# Designing a minibinder against a Fusobacterium PTS subunit IIB

The target is the PTS system mannose/fructose/N-acetylgalactosamine-transporter subunit IIB from Fusobacterium.

Target sequence: MIKFCRIDDKLLHGQIVMAWTRFVGAEHIVVVNDEAAQDQFKKMTLGLAKPAGVGLSVFTVEEAIKKLGAGTKKVIMVVTGNTNDALRLAERISEIKEINYGGIRQKENAQKYGDAVFLDEKDIENSKKILEKGVEINIQQLPTHPIVYLKNLL

Starting binder: DVFYENNEGYGDTKEERLELIAAAMRYAKRMMKKYAKSGKNDKKKIKKYRKAYDKLLKKYKKLKASSQ

Backbone model:
Amino acid sequence: MIKFCRIDDKLLHGQIVMAWTRFVGAEHIVVVNDEAAQDQFKKMTLGLAKPAGVGLSVFTVEEAIKKLGAGTKKVIMVVTGNTNDALRLAERISEIKEINYGGIRQKENAQKYGDAVFLDEKDIENSKKILEKGVEINIQQLPTHPIVYLKNLL
Amino acid sequence: DVFYENNEGYGDTKEERLELIAAAMRYAKRMMKKYAKSGKNDKKKIKKYRKAYDKLLKKYKKLKASSQ
């Protein structure tokens, strides 16, 4: 079961991923990133970033759709790196009901929506499409931080 | 390759994590040697793996010194 789905442009960010894993009770982390899935060294370094006692899979977006669409009883945490890939997952995986925007770093022409969340026009376009699918978007870097819903800021 | 099963349960102890870091360091070193011999002098890739090696070495030393 997909208990949590998050965008973090660093994919697995040390203390942050540990806090969310514990909060969610995740048994397995699925990292969804086409480049990382095809890079042996990146997979090794992601393996170093995962919490102890938690499984790790690194999939392309298409692999993730196939594997996660089949369902599982394991408590799964999904992490992807950008709003484009998050939209691709939301369009194809009906179990995803909410996406956490945890880390989307500043870039040209981006506006600030949270301490670690900066969205450009493409990110906003993707986010609106995610919302149109009935998928909620929350901004929350850590489980102890207040939740802000992106729909209330658009 | 079922890479998530390779990571499940592995890397839970200090000793296992030290070996994972060491393996990643060895991989980075092999890649630096590979790109130095390519004849194209792929400086960007050599620099990438050198930076990664240095970060991994810092992690290794920090973990080895910890009481965990």

Every structure and binding outcome here is a computed prediction, not a measurement.

## 1. D12->H, R17->V, A52->L

Problem: The binder's loop residue D12 touches target A52 and hydrogen-bonds to the backbone of target G53. Its R17, in helix 1, bonds to the target's L48 backbone, and its A52, in helix 2, meets target F41. Is mutating all three a predicted gain, loss or neutral change for binding?

Solution: A large loss, with no reliable placement on the target. Valine cannot make arginine's hydrogen bond and leucine may crowd F41, but the individual effects are inseparable.

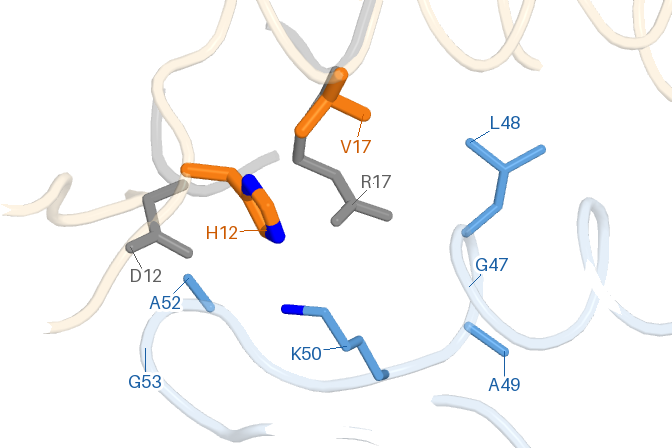
D12->H and R17->V laid onto the earlier pose near target L48, A52 and G53, with old side chains gray, new ones orange and target residues blue. These views use one predicted model apiece and draw its polar contacts as dashes; the text counts only contacts that most of the models share.

## 2. F3->T, R17->M, Y27->F

Problem: Binder F3, in the loop, touches target F59, R17 bonds to the target's L48 backbone, and Y27, in helix 1, lies against target Q40, F41 and M44. Do these mutations make a better or a worse predicted binder?

Solution: A worse binder. F27 keeps tyrosine's partners, but M17 only rests against L48, and T3 has no lasting contact, leaving F59 to binder Y4. The lost hydrogen bond or the lost ring at position 3 could be responsible.

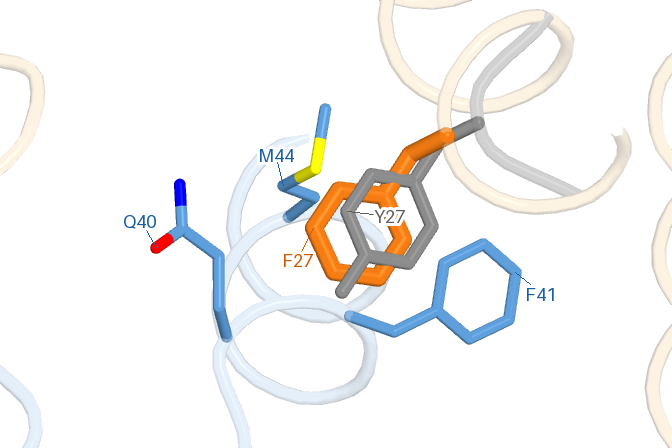
Y27->F beside target Q40, F41 and M44.

## 3. A52->G

Problem: Binder A52 sits against target F41. Without its methyl group, is the mutant predicted to out-bind the current lead?

Solution: Yes, and it becomes the current lead. G52 only grazes F41, while binder K48 gains a salt bridge to target D39. Glycine usually destabilizes a helix, but here the extra room may let helix 2 settle more favorably.

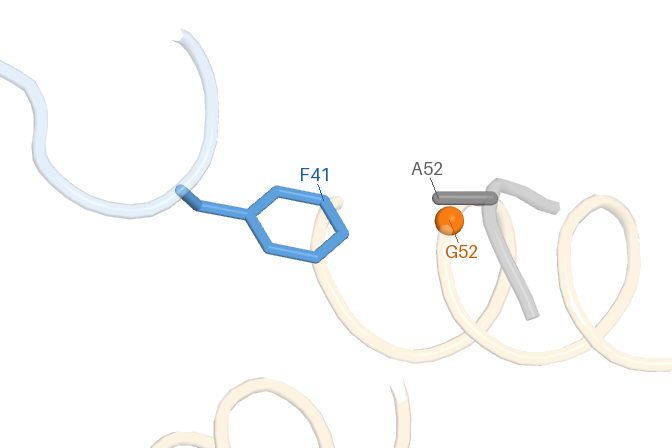
A52->G beside target F41.

## 4. D1->M

Problem: D1, at the binder's tip, has no lasting target contact. Is methionine a predicted upgrade or downgrade?

Solution: Neither; it is a sideways move, and D1 stays. The pose shifts, but M1 finds no steady partner either, which probably explains the tie.

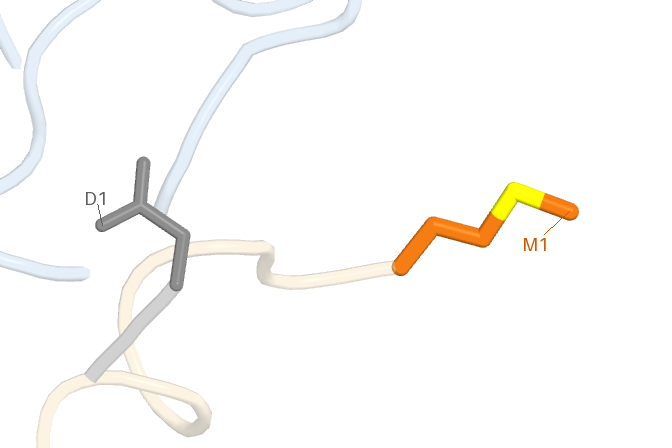
D1->M with the old binder laid onto the new pose and no target residue close enough to draw.

## 5. F3->Y, E5->L, A24->L

Problem: In the current lead's loop, F3 grazes target L56, and E5 grazes target L56, S57 and F59. Binder A24, in helix 1, meets target M44. Do these mutations bring a predicted gain, a loss or no change?

Solution: A large loss, leaving the binding position uncertain. A leucine may not fit where alanine meets M44, though the loop mutations could also contribute.

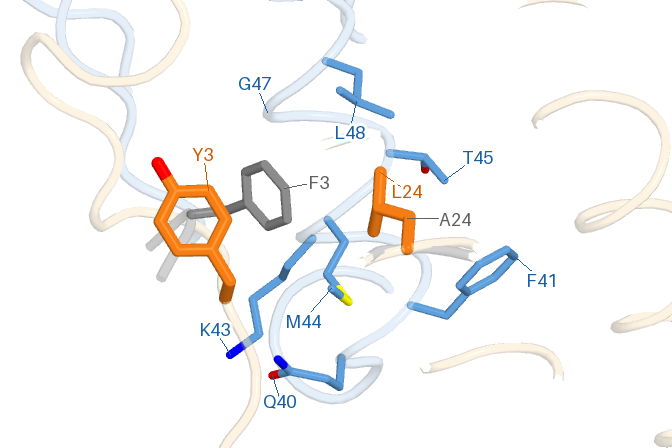
F3->Y and A24->L laid onto the earlier pose, with target residues including F41, M44 and L48.

## 6. R17->D

Problem: Binder R17 hydrogen-bonds to the backbone of target L48. Would you expect aspartate to make a better or a worse binder?

Solution: A far worse one in the prediction, with no dependable pose. Arginine is long and can donate a hydrogen bond to a backbone carbonyl. Aspartate, like the valine and methionine tried earlier, cannot, which suggests that this bond matters.

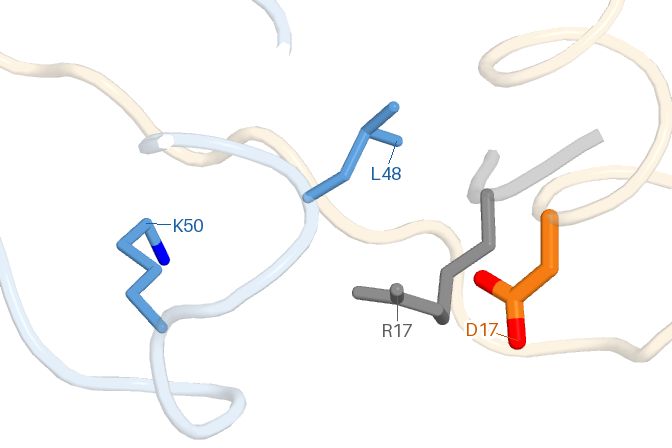
R17->D near target L48 and K50.

## 7. E8->K, K48->M, Y49->A

Problem: Binder E8, in the loop, brushes target G53 and V54. In helix 2, K48 pairs with target D39 and Y49 leans on target F41. Can the mutant out-bind the current lead in the prediction?

Solution: No, it falls far short and has no trustworthy pose. Removing both a salt bridge and an aromatic ring may unseat helix 2, although the charge reversal at position 8 cannot be excluded.

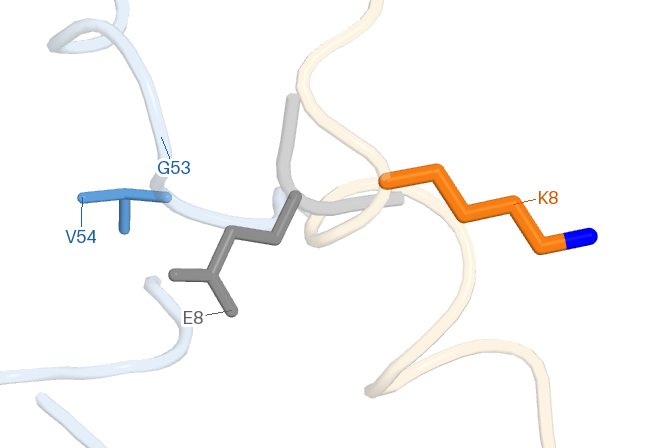
E8->K laid onto the earlier pose near target G53 and V54.

## 8. Y27->S

Problem: Binder Y27 covers Q40, F41 and M44 on a target helix. For predicted binding, is serine an upgrade or a downgrade?

Solution: A downgrade. S27 reaches only F41. Binder Y49 gains a hydrogen bond to target D39, but the binder's D12, A24 and K48 lose their links to target G53, M44 and D39, respectively. The large ring apparently steadies the wider interface.

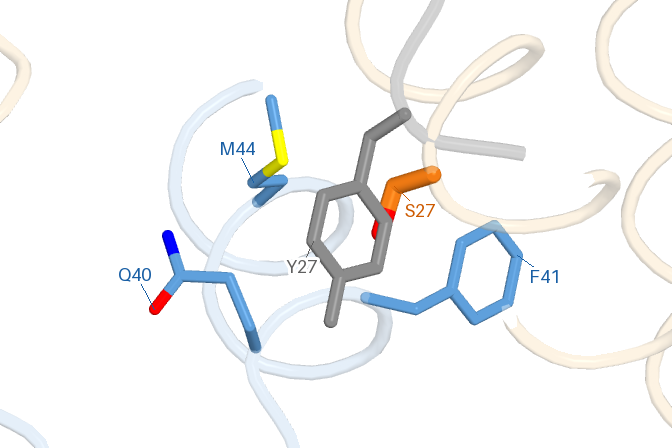
Y27->S beside target Q40, F41 and M44.

## 9. F3->Q, E5->R, A24->M

Problem: Binder F3 and E5 lightly touch the target strand around L56, while binder A24 faces target M44. How would you label this mutant's predicted binding: gain, loss or neutral?

Solution: A large loss, without a credible pose. As in mutant 5, position 24 grows, so crowding is plausible, but the same loop positions change too.

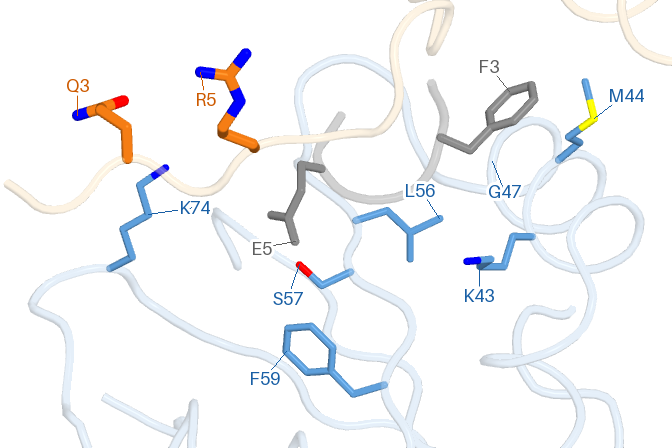
F3->Q and E5->R laid onto the earlier pose, with target residues including L56, S57 and F59.

## 10. A24->L

Problem: Now only binder A24, against target M44, changes. Does leucine make a better or a worse predicted binder?

Solution: A far worse binder, again without a reliable placement. This mutation alone is enough to reproduce the outcome of mutant 5. The helices probably approach too closely here for a bulky side chain, even a hydrophobic one.

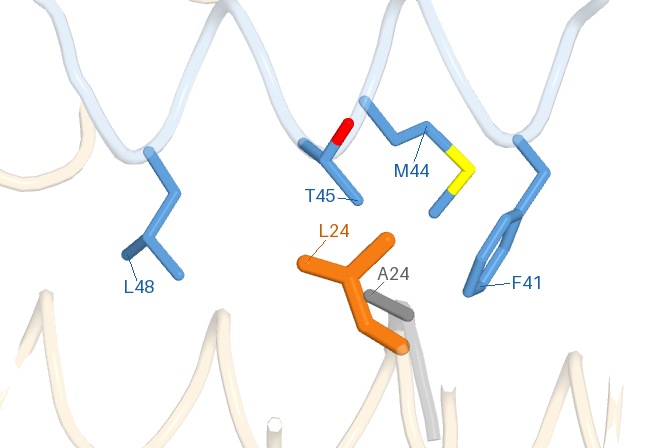
A24->L amid target F41, M44, T45 and L48.

## 11. E8->A, G11->A

Problem: In the binder's loop, E8 skims target G53 and V54, and G11 has no steady partner. Is the double alanine mutant predicted to out-bind the current lead?

Solution: Yes, and both mutations carry forward. A8 nestles against target K43 and L56, and A11 grazes target L48 and K50. The binder's Y10, R17 and L20 gain packing with target K50, L48 and M44, respectively. Shedding a charge, stiffening the loop or both may help it lie closer.

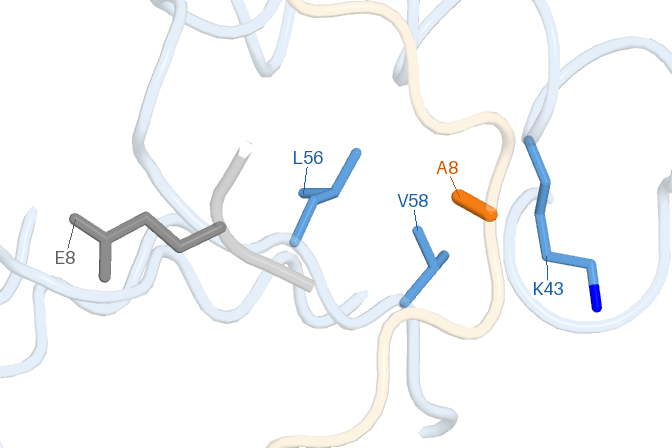
E8->A near target K43, L56 and V58, with the old binder laid onto the new pose.

## 12. Y4->S

Problem: Binder Y4, in the loop, rests on target H28 and K74. Is serine a predicted upgrade or downgrade?

Solution: Neither, so Y4 stays. S4 merely brushes K74, and binder R17 loses its packing against target L48. These contacts seem to contribute little.

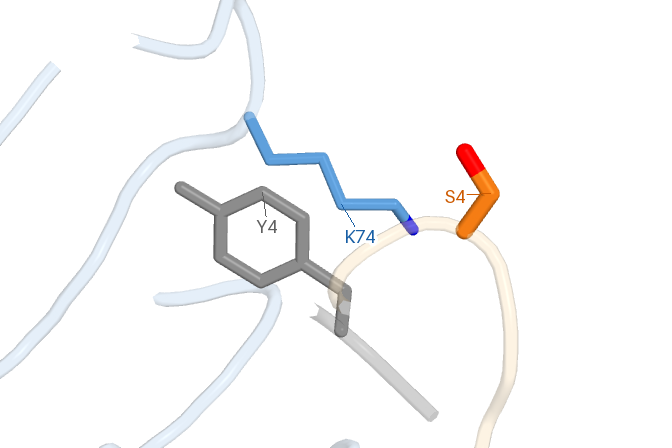
Y4->S near target K74, with the old binder laid onto the new pose.

## 13. Y49->L

Problem: Binder Y49 leans on target F41. Is leucine a gain, a loss or neutral for predicted binding?

Solution: A loss. L49 still touches F41, but the salt bridge from binder K48 to target D39 disappears. Tyrosine's flat ring may position helix 2 in a way that neither leucine nor the earlier alanine can.

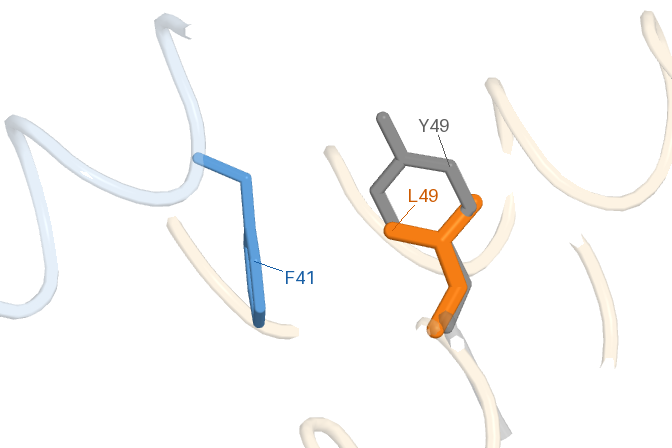
Y49->L beside target F41.

## 14. E5->S, N7->S, A23->M

Problem: Binder E5 hydrogen-bonds through backbone to target S57, and N7 bonds to the backbones of target L56 and V58. Binder A23, in helix 1, grazes target M44. Is the mutant predicted to bind better or worse?

Solution: Far worse. Both serines bond to the target's L56 backbone, and M23 still only skims M44. The binder's Y4, A8 and Y10 lose packing with target K74, L56 and K50. The loop may have slipped along the strand, though no single mutation can be blamed.

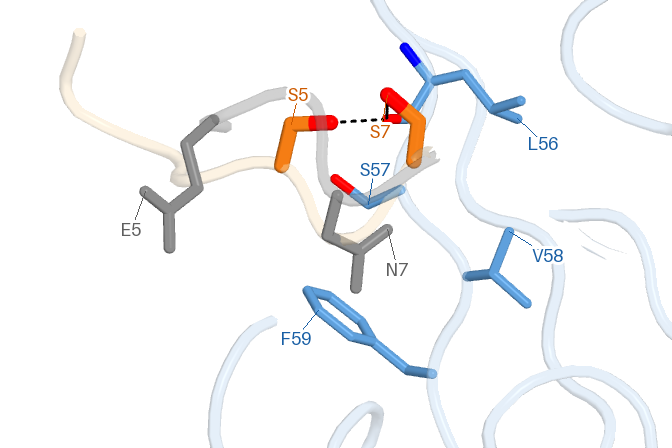
N7->S and E5->S beside target L56, S57, V58 and F59.

## 15. A8->L, K48->E

Problem: Binder A8 touches target K43 and L56, and binder K48 forms a salt bridge with target D39. Can this mutant out-bind the current lead in the prediction?

Solution: No, it falls short. L8 keeps only K43, and E48 has no steady partner. Binder Y4 and E5 gain polar links to target K74 and K67, but binder Y10 and R17 lose packing. Repulsion from D39 and crowding at position 8 are both plausible.

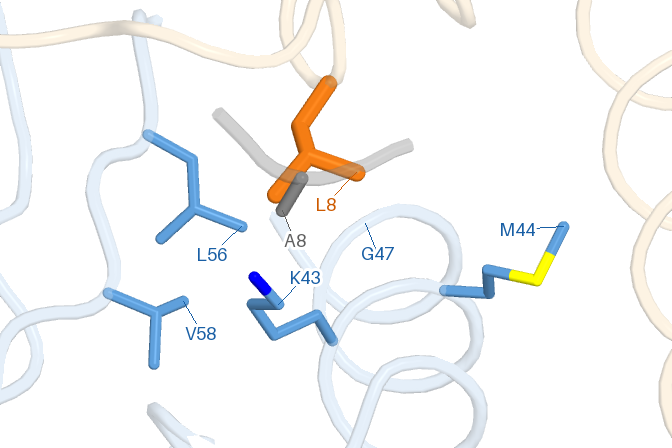
A8->L near target K43, M44, G47, L56 and V58.

## 16. I21->S, K48->Y, K59->F

Problem: Binder I21, in helix 1, touches target L48. In helix 2, K48 pairs with target D39, while K59 has no lasting contact. Is the mutant a predicted upgrade or downgrade?

Solution: An upgrade, and all three mutations join the current lead. S21 still meets L48. Y48 hydrogen-bonds to D39 and lies against both it and target F41, while the binder's new F59 reaches target L48. The rings probably bury more hydrophobic surface, but none of the mutations is tested alone.

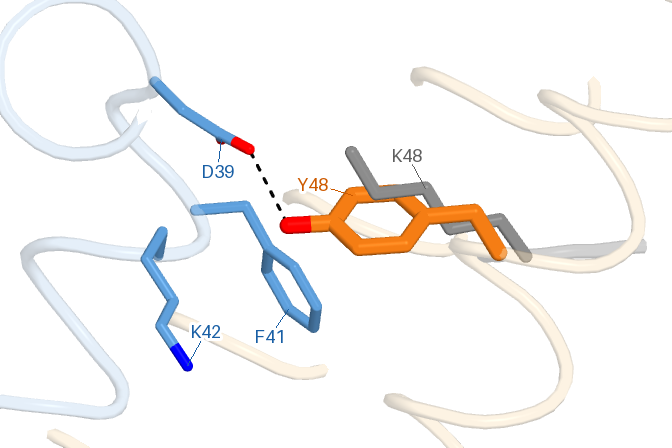
K48->Y beside target D39, F41 and K42.

## 17. R17->W, Y27->T

Problem: Binder R17 bonds to the target's L48 backbone, and binder Y27 spans target Q40, F41 and M44. Do these mutations mean a predicted gain, a loss or no change?

Solution: A large loss. The pose shifts, W17 lands on M44, and T27 has no steady contact. The binder's Y10 and L56 find new partners, but its F3 leaves target T72 and its D12 leaves target K50 and A52. Two likely anchors are removed together, so their shares are unknown.

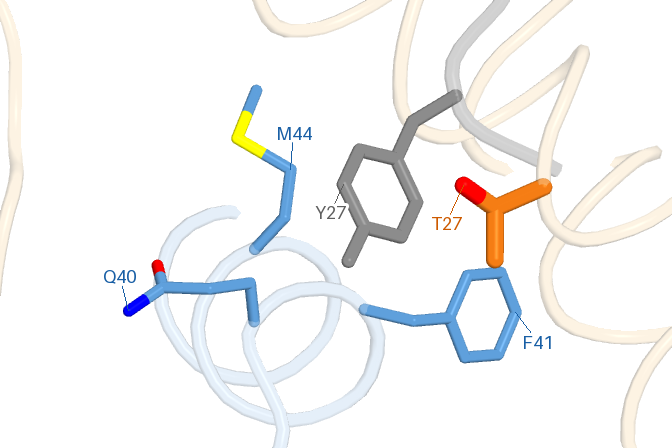
Y27->T with target Q40, F41 and M44.

## 18. V2->E, G9->K

Problem: In the binder's loop, V2 touches target K67 and G9 grazes target K50. Do two charged residues make a better or a worse predicted binder?

Solution: Neither; it stays comparable, and the current lead is kept. E2 forms no lasting contact, and K9 only brushes target K43 and G47. Both positions appear peripheral.

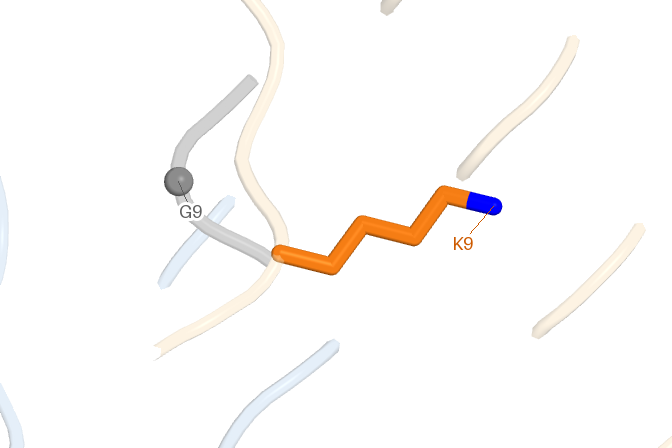
G9->K with the old binder laid onto the new pose and no target residue close enough to draw.

## 19. L56->Y

Problem: Binder L56, in helix 2, meets target F41. Is tyrosine predicted to let the mutant out-bind the current lead?

Solution: No, it falls far short. Y56 touches target F41, T45 and L48, but binder Y48 loses its packing against target D39. The larger ring may wedge helix 2 out of place despite reaching more of the target.

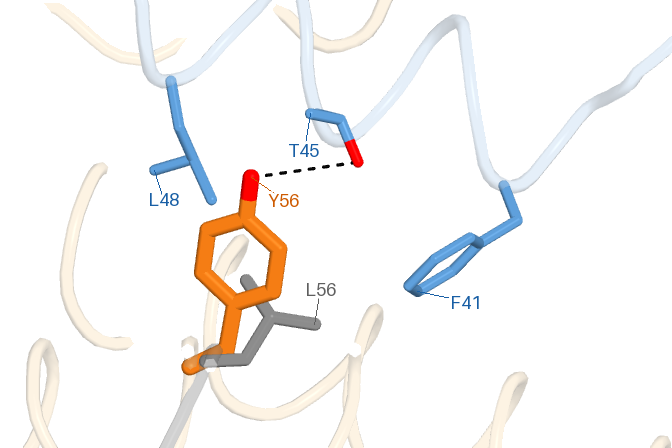
L56->Y beside target F41, T45 and L48.

## What the predictions favor

The best design is mutant 16, which carries E8->A, G11->A, I21->S, K48->Y, A52->G and K59->F. It is predicted to bind far better than the start, with a confidently modelled interface.

Final binder: DVFYENNAGYADTKEERLELSAAAMRYAKRMMKKYAKSGKNDKKKIKYYRKGYDKLLKFYKKLKASSQ

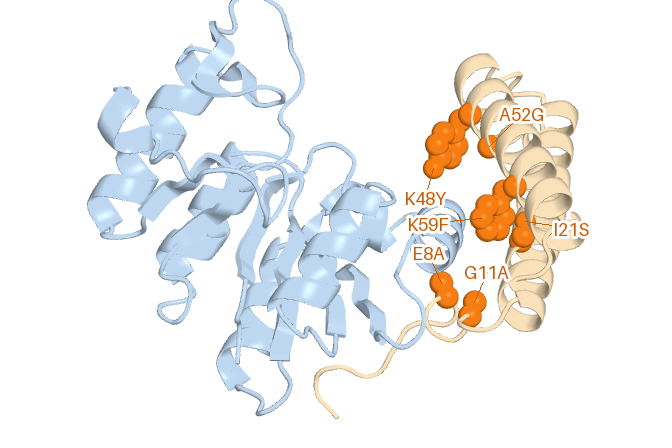
The final complex, with the target pale blue, the binder pale orange and side chains that differ from the start as orange spheres.

The predictions favor covering the target's hydrophobic helix face at F41, M44 and L48. That calls for aromatic rings at binder positions 27 and 49, leucine at 56, and small residues at 24 and 52. Binder Y48 and F59, introduced together with S21, extend the coverage to target D39 and L48.

Beside that face, the favored design keeps binder R17 bonded to the target's L48 backbone and binder D12 engaging target K50 and G53. Its loop has alanines at 8 and 11, and its F3 sits among target H28, V30, L68, T72 and I76. Binder positions 1, 2, 4 and 9 tolerate the mutations tried.

The predictions argue against adding bulk at binder positions 24 and 56, removing the rings at 27 and 49, replacing R17 and, less certainly, facing target D39 with another acidic side chain.